The site on this Type VI secretion protein from Enterobacteriaceae posed a mixed chemical problem. Its helices displayed tyrosine, tryptophan and small aliphatic side chains among several arginines, so a binder had to cover nonpolar surface while accommodating positive charge.

Target sequence: MTKDIRVASYYAWARLHRDGESGLADGLELLAGLMQGFGEQLHPLRERSRRAAFDWLAGQRMLDSLSLYPEAGSTDALRISGALLLMEQAQEGTVPDALCGVLETVC

Starting design, a helical minibinder of 76 residues: SEELLDAADEMLEMAEDDDDDEIVEVITAFVKAVKKKVTAAPPDASDGEAFDILIRFAERYFNSDYEDFLEYIKAA

The two are predicted to dock like this:
Amino acid sequence: MTKDIRVASYYAWARLHRDGESGLADGLELLAGLMQGFGEQLHPLRERSRRAAFDWLAGQRMLDSLSLYPEAGSTDALRISGALLLMEQAQEGTVPDALCGVLETVC
Amino acid sequence: SEELLDAADEMLEMAEDDDDDEIVEVITAFVKAVKKKVTAAPPDASDGEAFDILIRFAERYFNSDYEDFLEYIKAA
């Protein structure tokens, strides 16, 4: 299996730009599903590399993009928050710090 | 579109630190295809069109196995 967190994160970011928070929700739900289905088989396999991938997802580029598109769309915000919590549940301990910024911005 | 290309470079830099040659190869080809299509677009093309290119490639990535995607993306 060759699915990769970084490609899913890039996709989610691009969907935010194309479709707004609904698109970001779709992308994050995809990533959460990949993590639940593949777990440690999802690339990058090395723990340091996985942490860097999640740091990119929650990095300044994503936060800046969110400032351009946030709406009072509580349904999409709930989907996003739910996907982030599922990702944390799938990989406890590595994901939460990387996602705090995204959660604070969406909420 | 410049930000889209910058983000693609960041993804590739992260992948190049990975020991898995198959992942580095597919991400390299992905980024190369995105840059080729984006730089070939007319100067007045919208940022939305650039994001559509990326989204189409990523959706193909998630709906194809490694070898089918690699063949597709190198031909794109």

Nothing was measured experimentally; all structures and changes in binding were computational predictions. Each variant was made from, and compared with, the parent, meaning the best design up to that point. Mutated positions belong to the binder, and residues named by letter and number belong to the target unless marked as the binder's.

## Variant 1

The mutations were A to E at position 7 and E to L at position 59. The alanine had rested against target Y10, W13 and R61, and the glutamate had hydrogen-bonded to Y11. Predicted affinity fell, and the parent was kept. The new glutamate paired with R61 and hydrogen-bonded to W56, but it left Y10, and binder E10 lost its own bond to W56. The leucine touched Y11 without a hydrogen bond. Either disturbance could have been responsible.

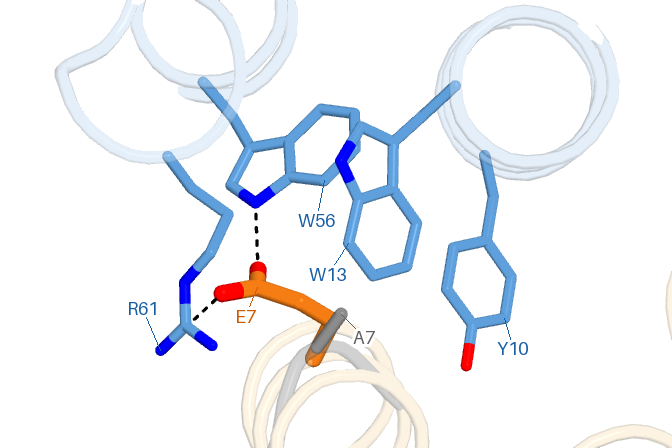
A to E at position 7, with the old side chain gray, the new one orange, and target Y10, W13, W56 and R61 blue. These views use one predicted model apiece and draw its polar contacts as dashes; the discussion ignores those that don't recur across predictions.

## Variant 2

In the third helix, L to I at position 54 was combined with I to V at position 55. The leucine had contacted target Y10 and A14, and the isoleucine Y11, A14, R15 and R18. Predicted affinity rose, making this variant the parent. Position 54 kept its partners and position 55 released Y11, while binder L4, F30 and D52 gained packing against W13, V7 and R18, respectively. The pair may have let the helices settle more favorably.

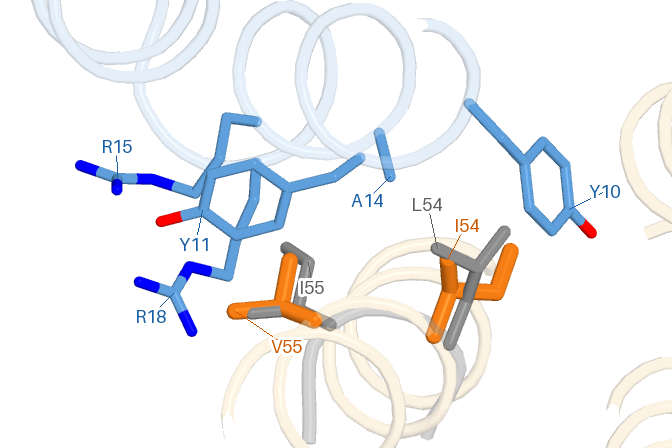
L to I at position 54 and I to V at position 55, with target Y10, Y11, A14, R15 and R18.

## Variant 3

F to L at position 62 replaced a ring lying against target V7, A8, L30 and L34. The mutation lowered predicted affinity and was dropped. Leucine contacted Y11 instead, and binder D19 lost its salt bridge to R46. The smaller side chain probably could not span the nonpolar patch.

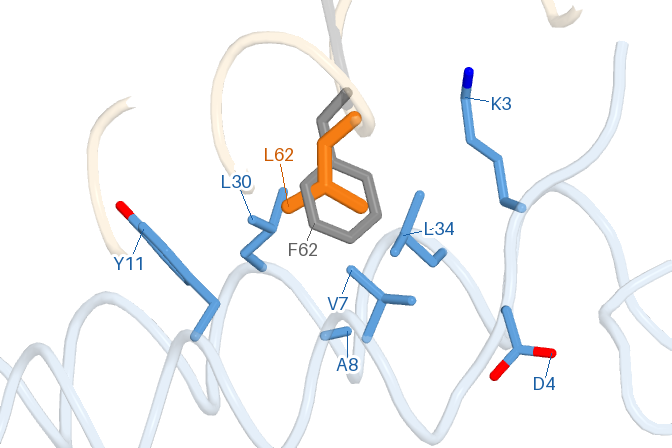
F to L at position 62, with target V7, A8, Y11, L30 and L34.

## Variant 4

E to P at position 10 removed a glutamate that had hydrogen-bonded to target W56 and formed a salt bridge with R61. Predicted affinity declined, so the parent stood. Proline still touched W56 but made neither polar interaction, and binder E3 also lost its bridge to R61. Lacking a backbone amide hydrogen, proline may have strained the first helix as well.

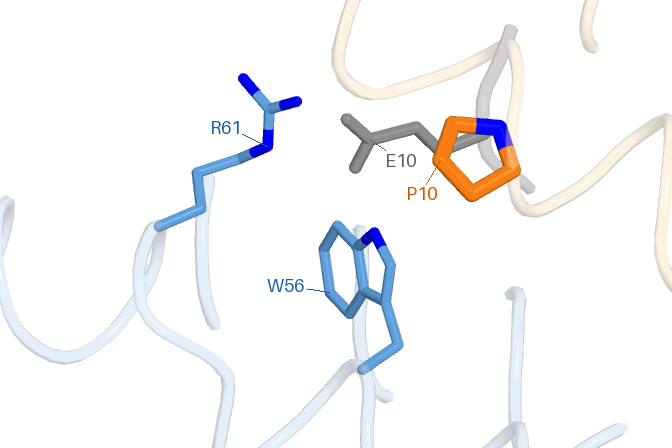
E to P at position 10, with target W56 and R61.

## Variant 5

A to G at position 7 accompanied Y to N at position 61. The alanine had contacted target Y10, W13 and R61; the tyrosine had lain against K3 and V7 and hydrogen-bonded to the backbone of T2 and D4. Predicted affinity fell, and neither mutation was retained. Both replacements only grazed the target. Lost packing, lost hydrogen bonds and the low helix propensity of glycine were all plausible causes.

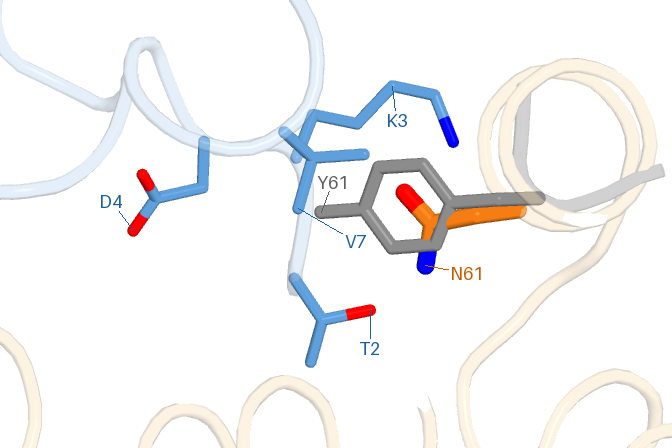
Y to N at position 61, with target T2, K3, D4 and V7.

## Variant 6

M to L at position 11 altered a first-helix residue touching target R6, V7 and Y10. This raised predicted affinity and was carried forward. Leucine kept R6 and Y10 but no longer reached V7, so the contacts did not explain the gain. Being less flexible than methionine, it may have cost less to order at the interface.

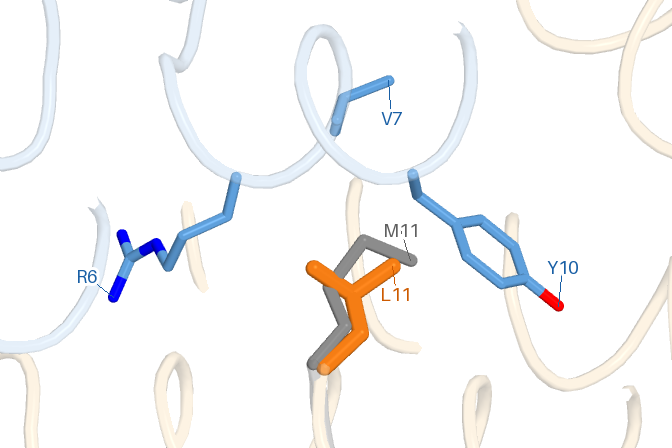
M to L at position 11, with target R6, V7 and Y10.

## Variant 7

F to L at position 62 was made in the updated parent, where the ring still covered target V7, A8, L30 and L34. Predicted affinity fell sharply, and phenylalanine stayed. Leucine again traded that patch for Y11, and binder Y66 lost contact with T2. As a lone mutation, it supported the inference that the ring's reach mattered.

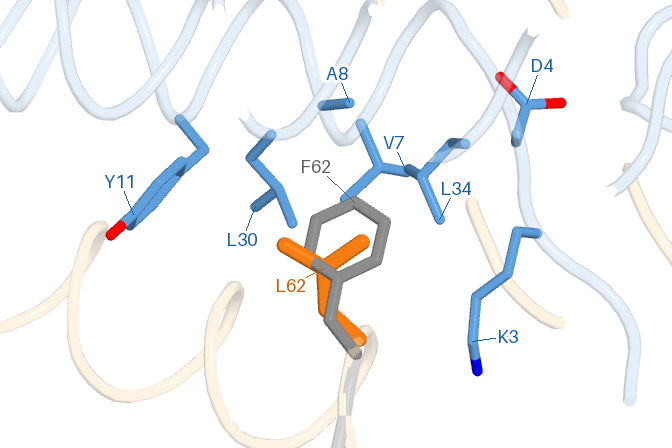
F to L at position 62, with target V7, A8, Y11, L30 and L34.

## Variant 8

G to K at position 48 was paired with F to L at position 62. The glycine had made no persistent contact, whereas the phenylalanine had occupied the patch around target L30 and L34. Predicted affinity fell, leaving the parent in place. Lysine brushed H17 and R18, and leucine again moved to Y11. The loss was smaller than with leucine alone, suggesting some compensation by lysine that its faint contacts did not explain.

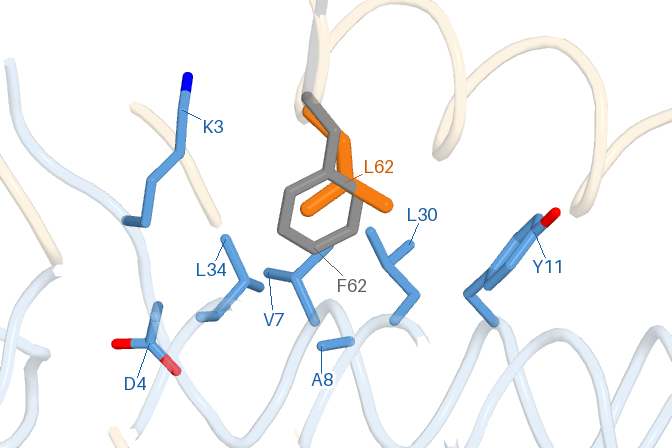
F to L at position 62, with target V7, A8, Y11, L30 and L34.

## Variant 9

Here G to K at position 48 came with I to L at position 54. The glycine had no regular partner, and the isoleucine had touched target Y10 and A14. Predicted affinity was essentially unchanged, and the parent was retained. Lysine only skimmed H17 and R18, while leucine kept both contacts. Position 54 seemed to tolerate either isomer, although opposing effects of the mutations could have cancelled.

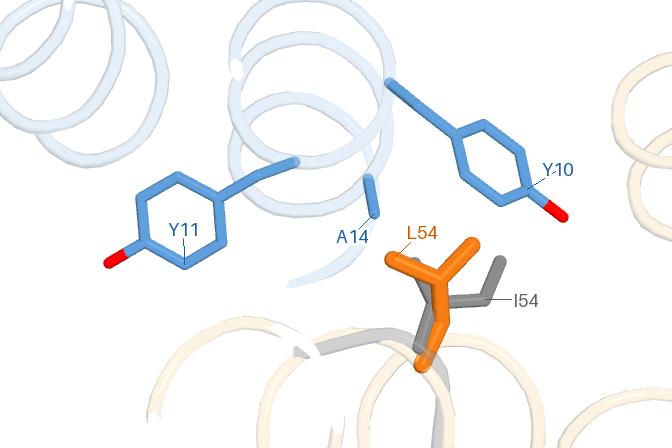
I to L at position 54, with target Y10, Y11 and A14.

## Variant 10

The mutations were L to V at position 4 and N to A at position 63. The leucine had touched target W13 and made a backbone hydrogen bond with Y10; the asparagine had no lasting contact. A rise in predicted affinity made this the new parent. Valine preserved the leucine's interactions and alanine stayed off the interface, so the contacts offered no explanation. Alanine may have stabilized the third helix, but neither mutation was tested alone.

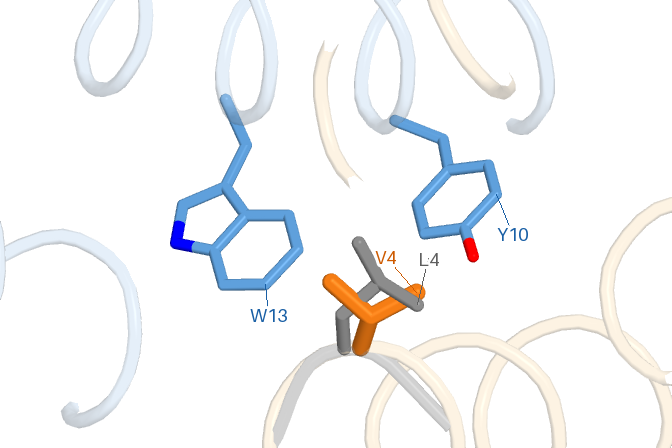
L to V at position 4, with target Y10 and W13.

## Variant 11

V to F at position 55 was combined with Y to D at position 61. The valine had contacted target A14, R15 and R18, and the tyrosine had engaged T2, K3, D4 and V7. Predicted affinity dropped steeply, and both were discarded. Phenylalanine added contact with Y11, but binder E59 lost Y11 and binder F51 lost W13. Aspartate scarcely reached K3 and made none of the tyrosine's hydrogen bonds. Crowding at one position and lost anchoring at the other could both have contributed.

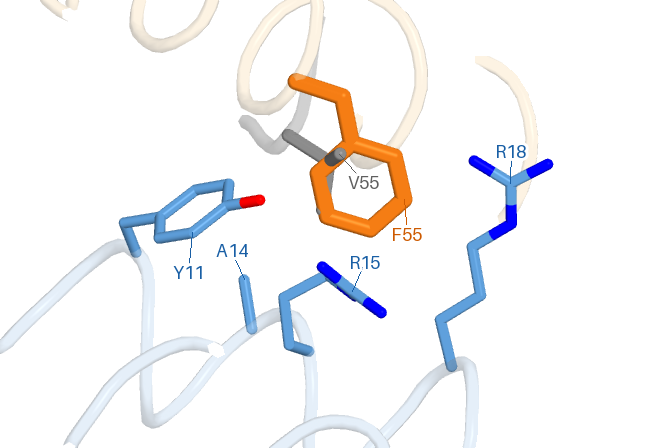
V to F at position 55, with target Y11, A14, R15 and R18.

## Variant 12

This variant carried V to T at position 34 and V to I at position 55. The former valine had grazed target Y10, and the latter had lain against A14, R15 and R18. Predicted affinity held about level, and the parent remained. Threonine stayed peripheral, while isoleucine regained Y11. An added contact thus brought no evident benefit in this pairing.

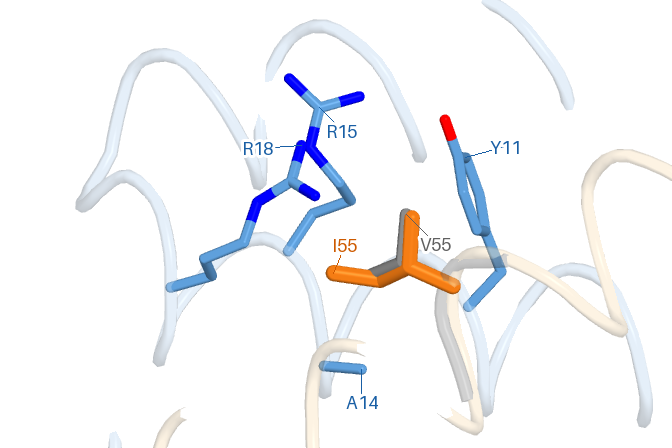
V to I at position 55, with target Y11, A14, R15 and R18.

## Variant 13

Y to E at position 61 and Y to F at position 66 were introduced together. The former tyrosine had hydrogen-bonded to the target's N-terminal backbone and covered K3 and V7; the latter had touched T2. A large fall in predicted affinity ruled the variant out. Glutamate contacted only M1, phenylalanine had no stable partner, and binder S64 lost its hydrogen bond to K3. The hold on this loop had probably loosened, perhaps aggravated by placing a carboxylate near D4.

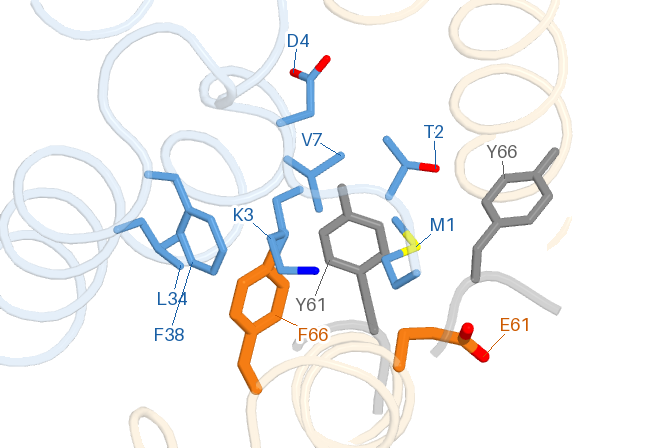
Y to E at position 61 and Y to F at position 66, with target M1, T2, K3, D4 and V7.

## Variant 14

D to E at position 17 accompanied A to M at position 58. The aspartate had lightly touched target R46, and the alanine had sat against Y11. Predicted affinity fell markedly, and the parent was kept. Glutamate made no sustained contact. Methionine reached V7, Y10 and Y11, but binder E59 lost Y11 and binder V4 lost W13. Extra bulk in a close-fitting space may have displaced other residues, although the effect of position 17 could not be separated.

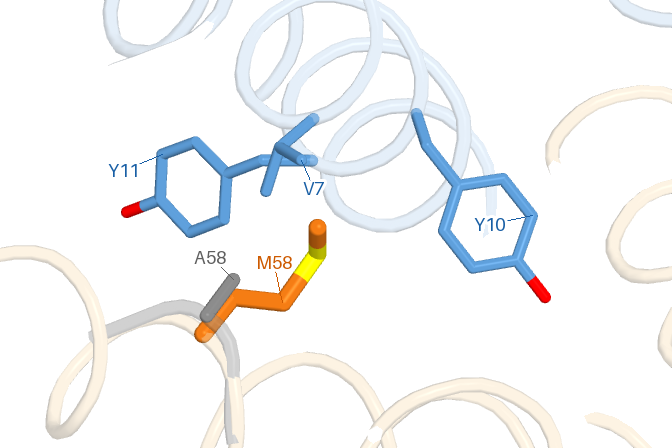
A to M at position 58, with target V7, Y10 and Y11.

## Variant 15

The mutations were I to K at position 54, which had contacted target Y10 and A14, and Y to Q at position 66, which had contacted T2. Together they greatly reduced predicted affinity and were not adopted. Lysine lay along Y10, W13 and A14, and glutamine hydrogen-bonded to T2. Burying a charge without an acidic partner was a likely cost, with the loss of the tyrosine ring possibly adding to it.

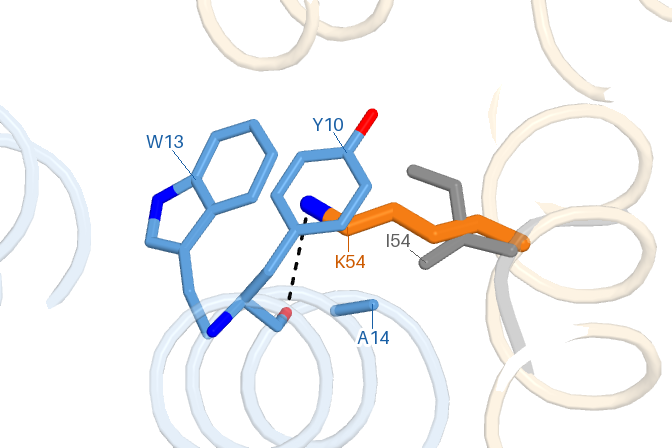
I to K at position 54, with target Y10, W13 and A14.

## Variant 16

I to M at position 54 changed only the isoleucine facing target Y10 and A14. Predicted affinity went down, so isoleucine was retained. Methionine additionally reached W13, but binder V4 lost that residue and binder E3 lost its salt bridge to R61. Even uncharged, a long, flexible side chain appeared to fit less well than a compact, branched one.

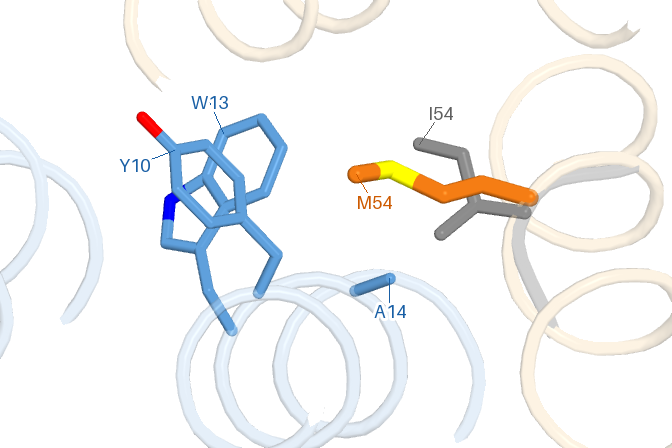
I to M at position 54, with target Y10, W13 and A14.

## Variant 17

A to G at position 15 was paired with I to V at position 27. The alanine had brushed target R6, and the isoleucine had packed against D4 and V7. Predicted affinity decreased, and the parent stood. Glycine remained marginal to R6, while valine kept D4 but lost V7. Either reduced nonpolar contact or a more flexible first helix could have accounted for the result.

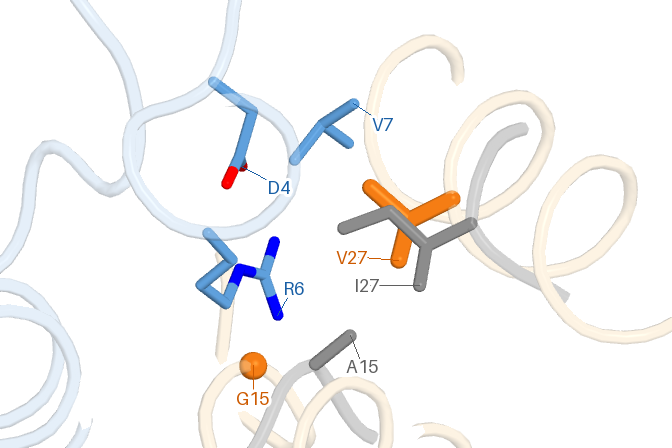
I to V at position 27 and A to G at position 15, with target D4, R6 and V7.

## Variant 18

F to L at position 30 and F to L at position 51 were made together. The former ring had contacted target V7 and Y10, and the latter W13, A14 and H17. Predicted affinity fell far below that of the parent, which was kept. Position 30 lost V7, position 51 exchanged W13 for R18, and binder D19 separated from R46. Leucine probably covered this surface less well than a ring, at one position or both.

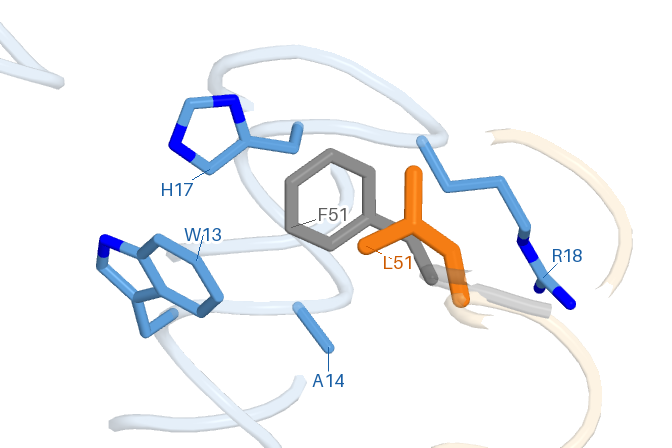
F to L at position 51, with target W13, A14, H17 and R18.

## Variant 19

V to L at position 4 came with I to T at position 23. The valine had engaged target Y10 and W13, and the isoleucine had rested on T2 and H43. The combination lowered predicted affinity and was set aside. Leucine reproduced the valine's contacts, whereas threonine only skimmed T2, D4, R6 and H43. Binder Y61 and Y66 also lost their interactions with T2, suggesting, without proving, that isoleucine had helped position this loop.

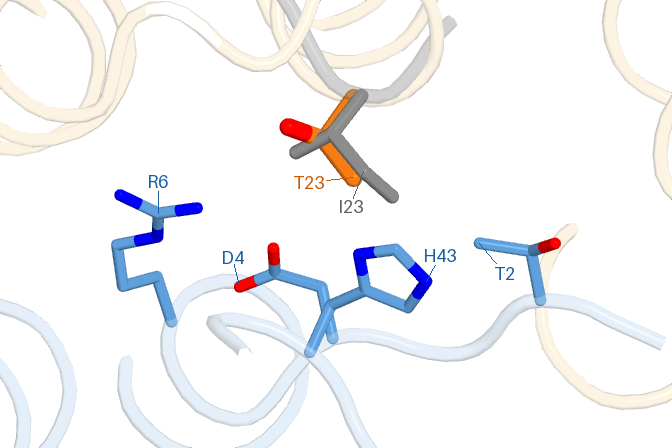
I to T at position 23, with target T2, D4, R6 and H43.

## Final design and preferences of the site

Variant 10 was the best design overall, with a confidently modelled interface and a predicted affinity far above that of the start. It carried L to V at position 4, M to L at position 11, L to I at position 54, I to V at position 55 and N to A at position 63.

Final sequence: SEEVLDAADELLEMAEDDDDDEIVEVITAFVKAVKKKVTAAPPDASDGEAFDIIVRFAERYFASDYEDFLEYIKAA

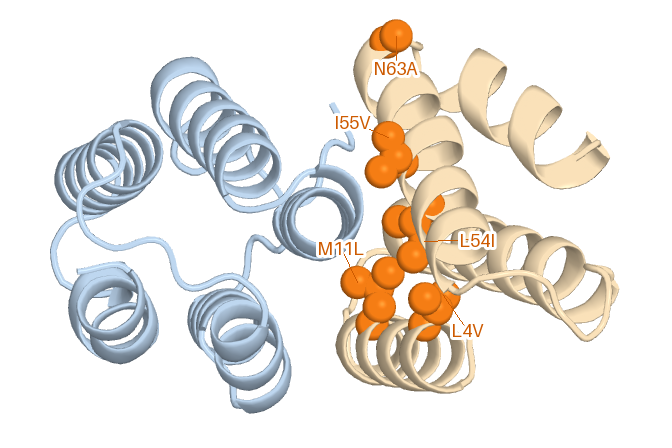
The final complex, with the target pale blue, the binder pale orange, and side chains differing from the start shown as orange spheres.

The predictions favored aromatic anchors surrounded by compact aliphatic residues. The clearest case was phenylalanine at position 62, covering target V7, A8, L30 and L34. Paired mutations also supported tyrosine at 61 against the N-terminal backbone, phenylalanines at 30 and 51, and isoleucines at 23 and 27. Along the target helix bearing Y10, Y11 and A14, the preferred residues were leucine at 11, isoleucine or leucine at 54, valine or isoleucine at 55, and probably alanine at 7 and 58. Around this core, acidic side chains met the target's arginines: binder E3 and E10 paired with R61, binder D18 with R6, binder D19 with R46, and binder D52 with R18.

The predictions disfavored variants that shrank the aromatic anchors, placed an acid at position 61, put long side chains at 54 or 58, or introduced proline or glycine into the first helix. Added contact did not reliably raise predicted affinity; the gains came from modest mutations that left the anchors and salt bridges in place.